# Recognition of a TIGR04076 family protein by a two-helix minibinder

The target is a TIGR04076 family protein from a Thermococci archaeon.

Target sequence: MKMKKVYITIVEIGGECHKHKVGDRFVMEDGTIYDPDGKGICIYALNAIMPMLPLKETDVAEKDHWIYKYKDFLCPDINGRAIFRIEPAEDDKK

Starting binder sequence: PNPEVERNMRMQADATVLLAKHFGARRYRGMARNVAAQVERHRRLGAVSRREARRLLRLLRAVINQ

Modelled complex:
């Protein structure tokens, strides 16, 4: 099975969020999230994006599935209404 | 209901079902339970309609009960 490296980036905060700021970035590889800056990731944010992460990491969905065209996901449980961009690391195959 | 929340819940449920189909329901049973709990919480808060919650919970319970 082919596993892709995935970036998780905070691209918008629509309210007050004490855990994250715009630009916070995490890396996922082989089902594991790495936090190179040591900031930690909010578990409620993680909870809201959890099912998308393995689906973004693999190519198991049909080619025109929404997982390939949408990359920005709202955390509905965060008071700050953060938007997480989940996308493959650098698309250099084209 | 809140359309942004409903869309997020639909995406989470759809992704969970697809993962369970390809990698096994037992592996994703915990994830399915977690998504179901979120759907129910948002239904109680009025963010997800009763109709949409019923639909999503049916899909998730199929994974949970495999």
């Amino acid at each position: 099975m082919k596993m892709k490296k995935v970036y998780i980036t905070i691209v918008e905060i629509g309210g007050e969020c004490h855990k994250h700021k715009v630009g916070d970035r995490f890396v996922m590889e082989d089902g594991t999230i790495y936090d190179p800056d040591g900031k930690g990731i909010c578990i409620y944010a993680l909870n809201a994006i959890m099912p998308m992460l393995p689906l973004k990491e693999t190519d198991v969905a049909e080619k025109d599935h929404w997982i390939y065209k949408y990359k920005d996901f709202l955390c509905p449980d965060i008071n700050g209404r953060a938007i997480f961009r989940i996308e493959p690391a650098e698309d250099d195959k084209k | 209901p809140n359309p942004e929340v409903e869309r997020n819940m639909r995406m989470q449920a759809d992704a969970t079902v697809l993962l369970a189909k390809h990698f096994g329901a037992r592996r994703y049973r915990g994830m399915a339970r977690n998504v179901a709990a979120q759907v129910e919480r948002h239904r109680r808060l009025g963010a997800v309609s009763r109709r949409e919650a019923r639909r999503l919970l049916r899909l998730l319970r199929a994974v949970i009960n495999q």

Every structure and every judgement of binding below is computed; none has been measured in an experiment.

## Glu4 and the apolar face of helix 1

The first design carries two mutations in the binder, Glu4 to Trp and Asn34 to Ser; the starting design serves as the parent sequence. Upon these mutations, the complex with the target is predicted to form about as readily. Glu4, near the start of helix 1, lies against the target's Leu74 and forms a salt bridge with its Arg81. Trp4 keeps Leu74 but gives up the salt bridge, while residue 34, in helix 2, hydrogen-bonds to the target's Asn47 either way. The binder's Asn8 also gains a hydrogen bond to the backbone of Ala48. Apolar surface on Trp4 may offset the lost charge pairing. The parent sequence is retained.

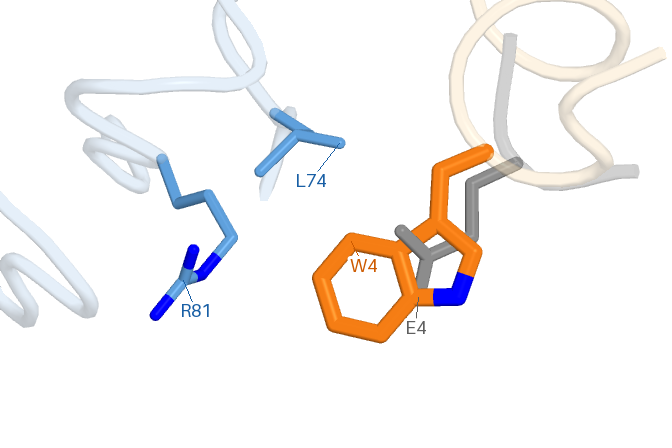
Close-up of Glu4 to Trp beside target residues Leu74 and Arg81, with the old side chain in gray, the new one in orange and the target in blue. Only one of the repeated predictions is pictured each time, with dashes for its possible hydrogen bonds; the discussion ignores those that don't recur across predictions.

The next design combines Glu4 to Leu with Leu19 to Met, further along helix 1. The predicted outcome of this pair is a complex less stable than the parent's. Leu4 has only a marginal contact with Leu74 and, being uncharged, cannot pair with Arg81. Leu19 rests on the target's Pro51, Pro54 and Leu55; Met19 keeps the last two and loses Pro51. Elsewhere, Ala15 gains Met52, and His42 in helix 2 loses its hydrogen bond to Asp77. Either mutation could contribute to the decline, so the parent sequence stays as it was.

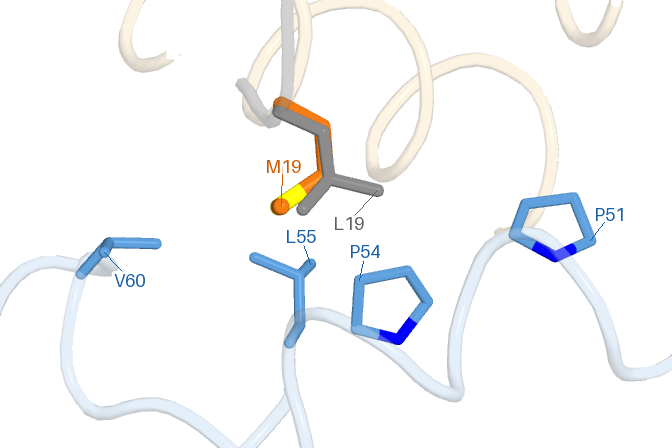
Close-up of Leu19 to Met, with target residues Pro51, Pro54, Leu55 and Val60.

Three mutations along helix 1 follow: Ala15 to Val, Leu18 to Asp and Phe23 to Leu. As a result, much of the affinity toward the target is predicted to be lost. In the parent sequence, Ala15 touches Pro51, Leu18 sits among Leu55, Ala61 and His65, and Phe23 covers Met1, Thr58 and Val60, all on the target. The model gives no reliable placement for the triple mutant, so its new contacts cannot be read. A negative charge at position 18, facing largely apolar neighbors, is a plausible contributor, but the three effects are not separated. None of the mutations is kept.

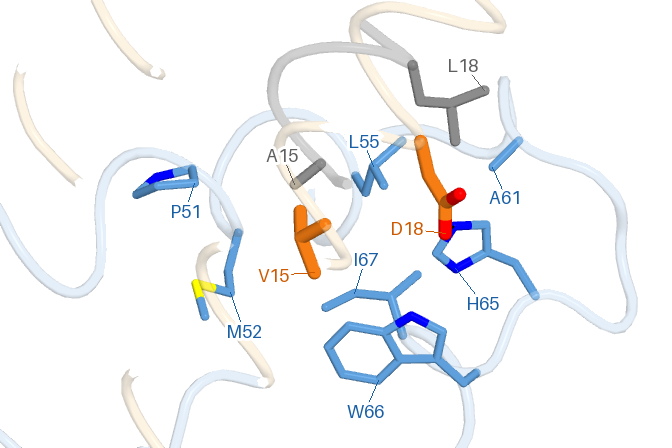
Close-up of Ala15 to Val and Leu18 to Asp, with target residues Pro51, Met52, Leu55, Ala61, His65, Trp66 and Ile67.

## Around Trp66, Val60 and Ala48

In the next design, Met11 to Phe changes the middle of helix 1 and His22 to Ile changes its far end. Together, these mutations within the binding region are predicted to favor binding to the target. Phe11 keeps all three of Met11's neighbors, the target's Trp66, Tyr70 and Phe73. Ile22 still lies against Val60 but drops the hydrogen bond His22 made to that residue's backbone. Ala15 gains Met52 and Trp66, while Glu4 loses Leu74 and Asp14 loses hydrogen bonds to His65 and Trp66. An aromatic ring among aromatic residues may be part of the benefit, though the two mutations are not tested apart. Both enter the parent sequence.

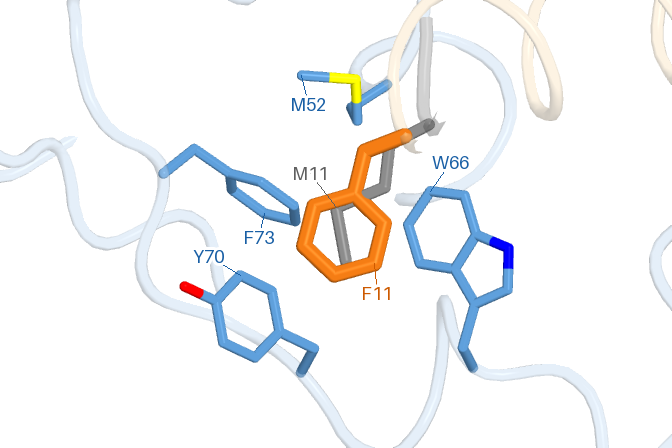
Close-up of Met11 to Phe, with target residues Met52, Trp66, Tyr70 and Phe73.

Asn8 to Gln and Gln12 to Glu come next, one helical turn apart. Against the target, the pair is predicted to make for a better binder. Asn8 uses its side chain to hydrogen-bond to the backbone of Leu74. Gln8 does the same, adds a hydrogen bond to the backbone of Ala48, and lies against Leu74 and Pro76. Glu12 keeps Gln12's contacts with Ala48, Pro51 and Met52 but loses the hydrogen bond to the Ala48 backbone. The longer amide side chain at position 8 probably helps it serve both sites. Gln8 and Glu12 are carried forward.

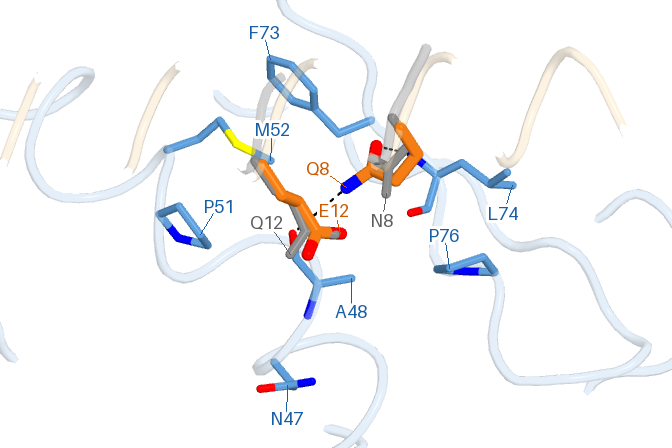
Close-up of Asn8 to Gln and Gln12 to Glu, with target residues Asn47, Ala48, Pro51, Met52, Phe73, Leu74 and Pro76.

## The Pro51–Leu55 surface and the end of helix 1

The next design brings in Ala15 to Phe, Leu19 to Trp and, on helix 2, His42 to Val. Upon these mutations, the complex with the target is predicted to form far less readily. The parent's Ala15 sits against Pro51 and Trp66, Leu19 against Pro51, Pro54 and Leu55, and His42 against Pro76 with a hydrogen bond to Asp77. No dependable pose emerges for the mutant. Two much larger side chains on the same face of helix 1 may be more than the existing fit can absorb, but the contribution of Val42 remains unknown. The parent sequence is unchanged.

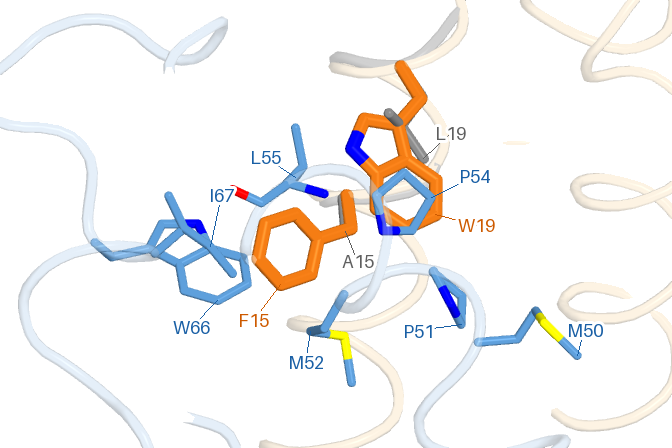
Close-up of Ala15 to Phe and Leu19 to Trp, laid onto the earlier design's pose, with target residues Met50, Pro51, Met52, Pro54, Leu55, Trp66 and Ile67.

Glu4 to Phe, Val5 to Ala and Leu19 to Asp are then combined. The predicted outcome is a strongly destabilized complex with the target. Phe4 does settle on Leu74, where Glu4 now has only slight contact, and Phe23 gains Pro54. Against this, Ala5 nearly loses the Pro76 contact held by Val5, and Asp19 retains Pro54 but not Pro51 or Leu55. A charged side chain suits this apolar patch poorly, which may account for some of the loss. All three mutations are dropped.

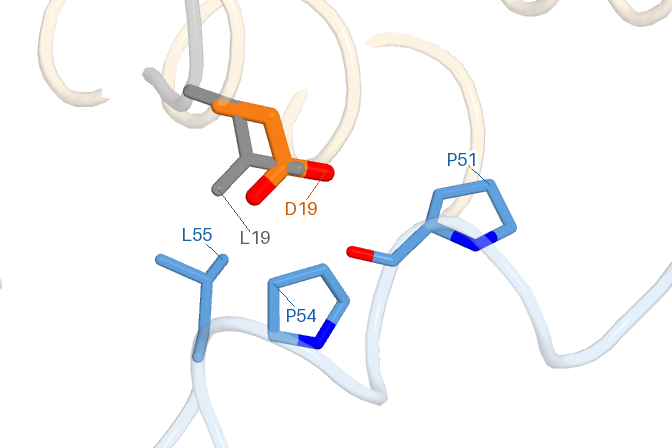
Close-up of Leu19 to Asp, with target residues Pro51, Pro54 and Leu55.

Two neighbors at the end of helix 1 change next, Ile22 to Met and Phe23 to Tyr. As a result, affinity toward the target is predicted to fall sharply. Ile22 lies against Val60, and Phe23 against Met1 and Val60. The mutant has no trustworthy pose, so the contacts offer no explanation, and this design alone cannot say which substitution matters more. Ile22 and Phe23 remain in the parent sequence.

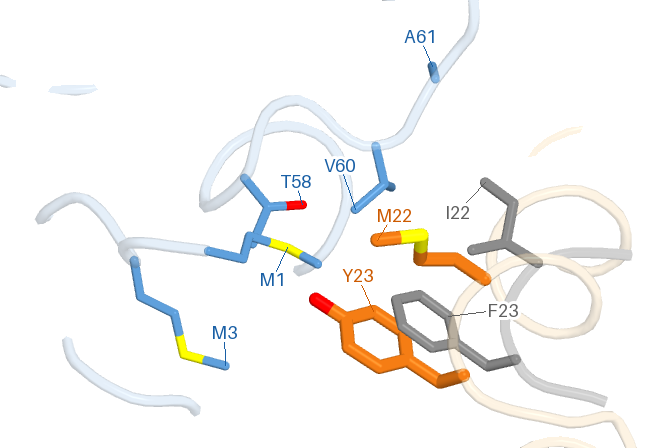
Close-up of Ile22 to Met and Phe23 to Tyr, with target residues Met1, Met3, Thr58, Val60 and Ala61.

## The middle of helix 1

Glu12 to Ser and Ala15 to Val are one turn apart, facing Pro51. These mutations within the binding region are predicted to disfavor binding to the target strongly. Glu12 spans Ala48, Pro51 and Met52; Ala15 touches Pro51 and Trp66. The model does not place the mutant with confidence. Serine is shorter than glutamate and may cover less of that surface, while valine adds bulk beside it, but the two effects remain entangled. The parent sequence stands.

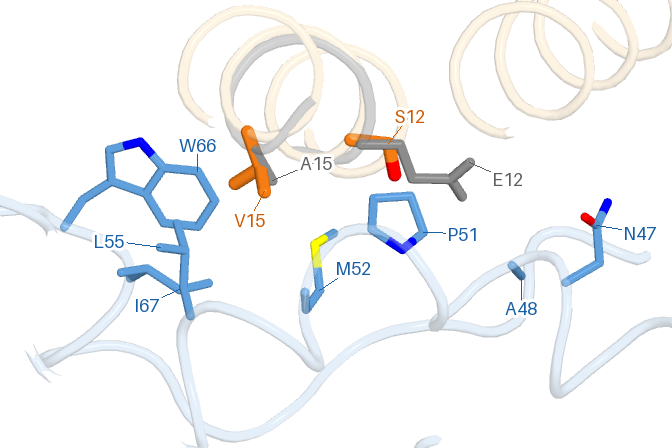
Close-up of Glu12 to Ser and Ala15 to Val, with target residues Asn47, Ala48, Pro51, Met52, Leu55, Trp66 and Ile67.

The next design joins Gln8 to Trp and Thr16 to Ile on helix 1 with Met31 to Ile on helix 2. Against the target, it is predicted to be a much worse binder. Gln8 provides the hydrogen bonds to the backbones of Ala48 and Leu74, Thr16 merely grazes Pro51, and Met31 covers Met50 and Pro51. The mutant's pose is too uncertain to show what replaces them. Tryptophan lacks the amide group of Gln8, a likely handicap, though the other two changes may also weigh in. Nothing is carried forward.

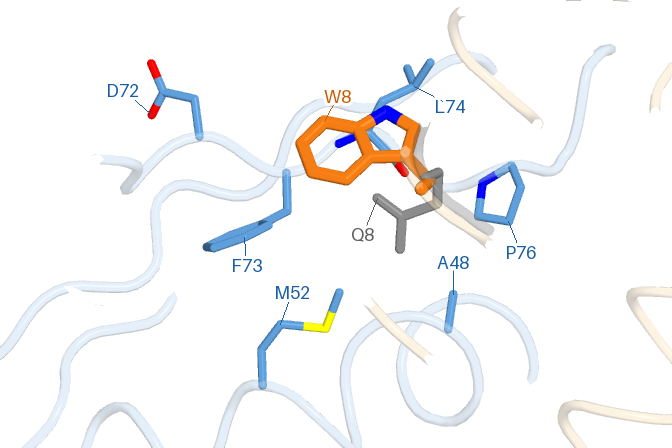
Close-up of Gln8 to Trp, with target residues Ala48, Met52, Asp72, Phe73, Leu74 and Pro76.

Ala15 to Leu is now paired with Leu19 to Glu. Upon these mutations, the complex is predicted to form far less readily. Ala15 is the small residue against Pro51 and Trp66, and Leu19 the apolar one over Pro51, Pro54 and Leu55. Again the model finds no firm pose. The pair puts bulk where the parent has little and charge where it has none; the latter seems particularly ill suited to this apolar surface. The parent sequence is kept.

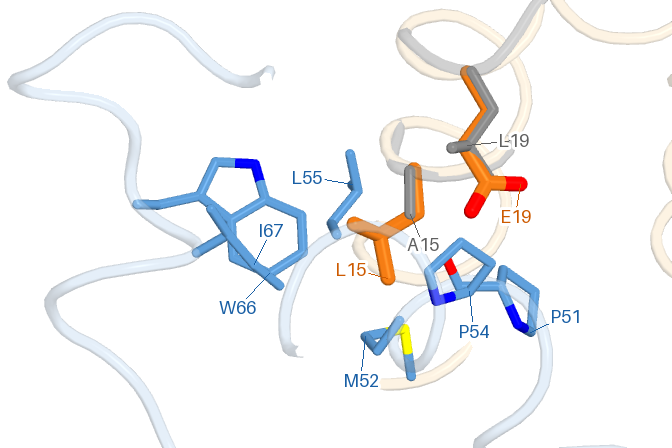
Close-up of Ala15 to Leu and Leu19 to Glu, laid onto the earlier design's pose, with target residues Pro51, Met52, Pro54, Leu55, Trp66 and Ile67.

Arg7 to Gln, Glu12 to Val and Asp14 to Gln form the next set. The predicted outcome is a destabilized complex, though not a collapse. Residue 7 makes no steady contact before or after. Val12 keeps Pro51 and Met52 but loses Ala48, whereas Gln14 stays on Trp66 and adds a hydrogen bond to it. Gln8 gains Phe73 and Phe11 gains Met52, while Ala15 loses Trp66. With gains and losses this mixed, the contacts do not clearly explain the result. The three mutations are set aside.

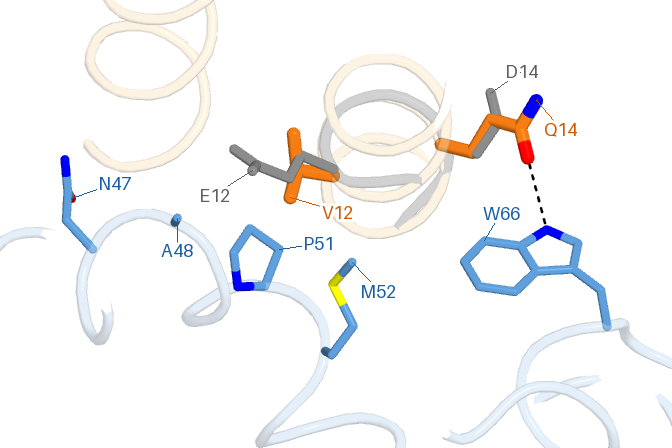
Close-up of Glu12 to Val and Asp14 to Gln, with target residues Asn47, Ala48, Pro51, Met52 and Trp66.

## Helix 2 and its junction with helix 1

The next design returns position 12 to its original residue, Glu12 to Gln, and adds Phe23 to Tyr and His42 to Leu. As a result, affinity toward the target is predicted to be gained. Gln12 and Tyr23 keep the contacts of the residues they replace. Leu42 stays against Pro76 but gives up the hydrogen bond to Asp77, and its helix 2 neighbor Leu45 now meets Ile78. More apolar surface near Pro76 may help, although the three contributions are not separated. All three mutations join the parent sequence.

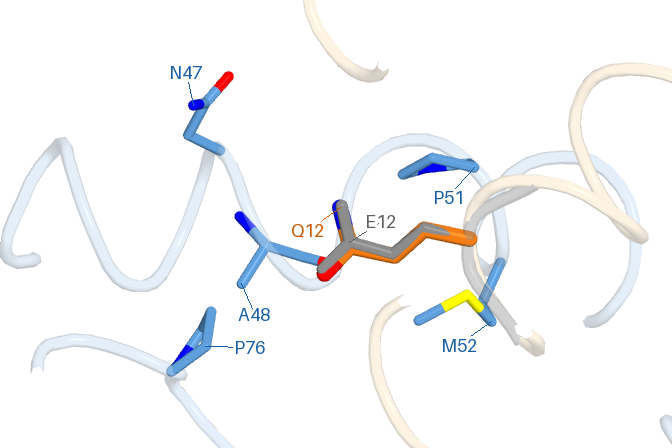
Close-up of Glu12 to Gln, with target residues Asn47, Ala48, Pro51, Met52 and Pro76.

Ala15 to Leu appears again, this time with Met31 to Trp on helix 2. These mutations within the binding region are predicted to disfavor binding strongly. Ala15 and Met31 approach Pro51 from different helices, and Met31 also covers Met50. No reliable pose is available for the mutant. Both replacements are bulkier, so crowding around Pro51 is a reasonable suspicion, not a demonstrated cause. The parent sequence does not change.

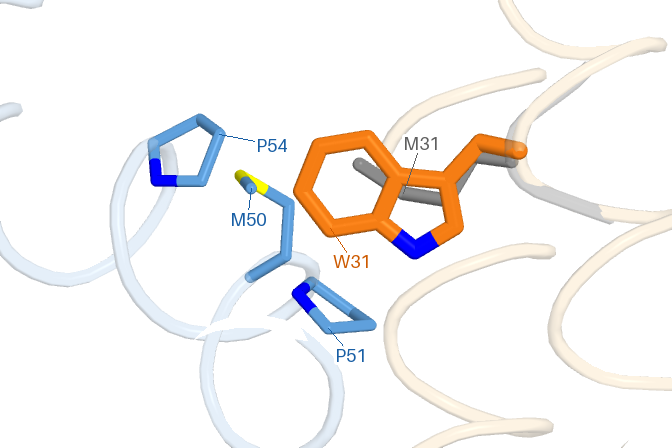
Close-up of Met31 to Trp, laid onto the earlier design's pose, with target residues Met50, Pro51 and Pro54.

Leu18 to Gln and Leu45 to Gln replace one leucine on each helix. Against the target, the design is predicted to be a far worse binder. Gln18 holds on to His65 but loses Leu55 and Ala61, and Gln45 has little left of the Ile78 contact. Leu19 also loses Pro51, and Glu4 its salt bridge with Arg81, while Gln12 gains a hydrogen bond to the Ala48 backbone. Polar amides probably suit these apolar contacts less well than leucine. Both leucines stay.

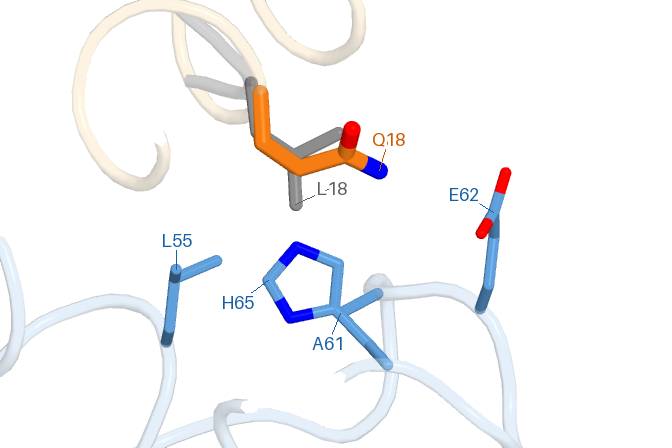
Close-up of Leu18 to Gln, with target residues Leu55, Ala61, Glu62 and His65.

Leu18 to Gln returns with a different partner, Thr16 to Val. Upon these mutations, the complex is predicted to form far less readily. Yet Gln18 keeps Leu55, Ala61 and His65, and Val16 makes a fuller contact with Pro51 than Thr16 did. The contact pattern therefore does not explain the drop; the polarity of glutamine in this setting is one possibility. Neither mutation is retained.

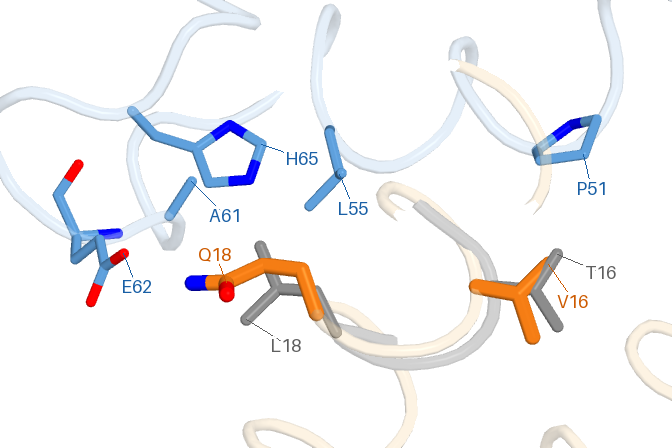
Close-up of Thr16 to Val and Leu18 to Gln, with target residues Pro51, Leu55, Ala61, Glu62 and His65.

## The Leu74–Arg81 edge

Glu4 to Tyr and Gln8 to Phe place two aromatic residues one turn apart. The predicted outcome is a severely destabilized complex with the target. They replace the salt bridge to Arg81 and the two backbone-directed hydrogen bonds, to Ala48 and Leu74. The mutant's pose is not dependable. Neither new side chain can reproduce the charge of Glu4 or the amide of Gln8, which may underlie the loss. Glu4 and Gln8 are kept.

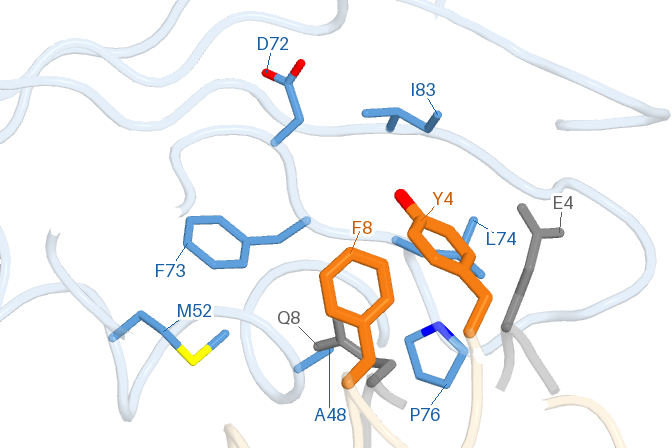
Close-up of Glu4 to Tyr and Gln8 to Phe, with target residues Ala48, Met52, Asp72, Phe73, Leu74, Pro76 and Ile83.

The last design pairs Arg7 to Glu with Gln8 to Met. As a result, some affinity toward the target is predicted to be lost. Arg7 only brushes Tyr70, and Glu7 has no steady contact at all. Met8 reaches Ala48, Met52, Phe73 and Leu74 but forgoes both hydrogen bonds of Gln8, while Gln12 gains one to the Ala48 backbone. Wider apolar contact apparently does not make up for the lost polar pairing, although Glu7 may also play a part. The parent sequence remains in place.

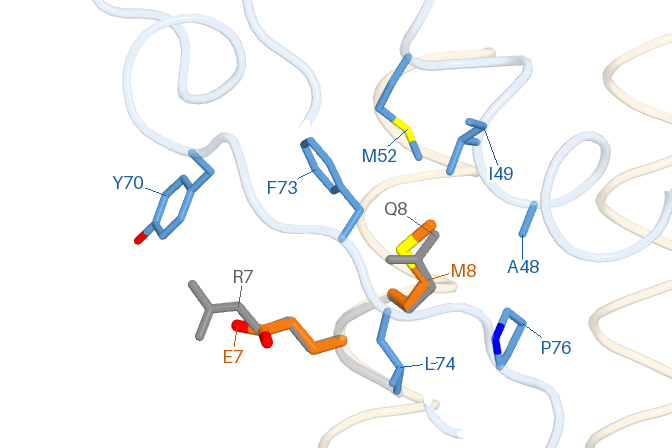
Close-up of Arg7 to Glu and Gln8 to Met, with target residues Ala48, Ile49, Met52, Tyr70, Phe73, Leu74 and Pro76.

The overall best is thus the parent sequence set by the design with Gln12, Tyr23 and Leu42. It differs from the start by Asn8 to Gln, Met11 to Phe, His22 to Ile, Phe23 to Tyr and His42 to Leu, and is predicted to bind far better.

Final binder sequence: PNPEVERQMRFQADATVLLAKIYGARRYRGMARNVAAQVERLRRLGAVSRREARRLLRLLRAVINQ

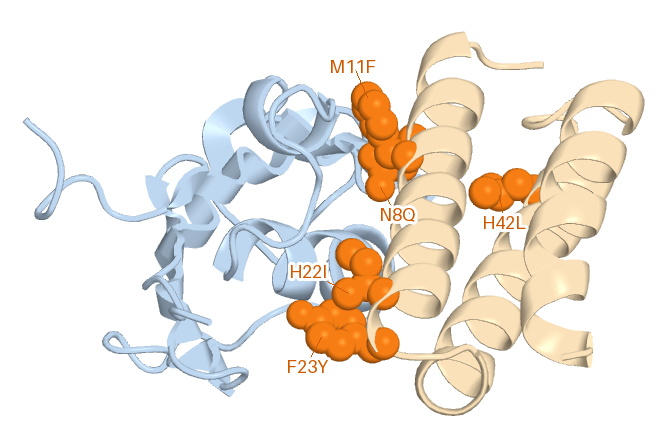
The whole final complex, with the target in pale blue, the binder in pale orange and the side chains that differ from the start as orange spheres.

## What this target wants from a binder

The predictions favor a helix 1 that is apolar along its center and selectively polar near its start. Leu18 and Leu19 cover the target's Pro51, Pro54, Leu55, Ala61 and His65. Designs with polar or charged replacements there all fare far worse, and even Met19 accompanies a decline, though always beside another mutation. Ala15 is best left small: designs with Val, Leu or Phe there all fail badly, again never in isolation.

At position 8, a side chain that can hydrogen-bond to the backbones of Ala48 and Leu74 is favored; designs with Trp, Phe or Met do worse. Position 11 appears to welcome an aromatic residue beside Trp66, Tyr70 and Phe73. Position 12 accepts Gln or Glu, while designs with Ser or Val decline. Glu4 can pair with Arg81; Trp is tolerated there in one combination, but designs with Leu, Phe or Tyr fall behind.

At the end of helix 1, Ile22 suits Val60. Tyr23 appears in both a failed and an improved design, so it is acceptable at least in the final setting. On helix 2, the predictions favor keeping Met31 over Met50 and Pro51, and apolar leucines at 42 and 45 near Pro76 and Ile78. What to avoid, above all, is charge on the leucine face, bulk at Ala15 and the loss of the amide at position 8.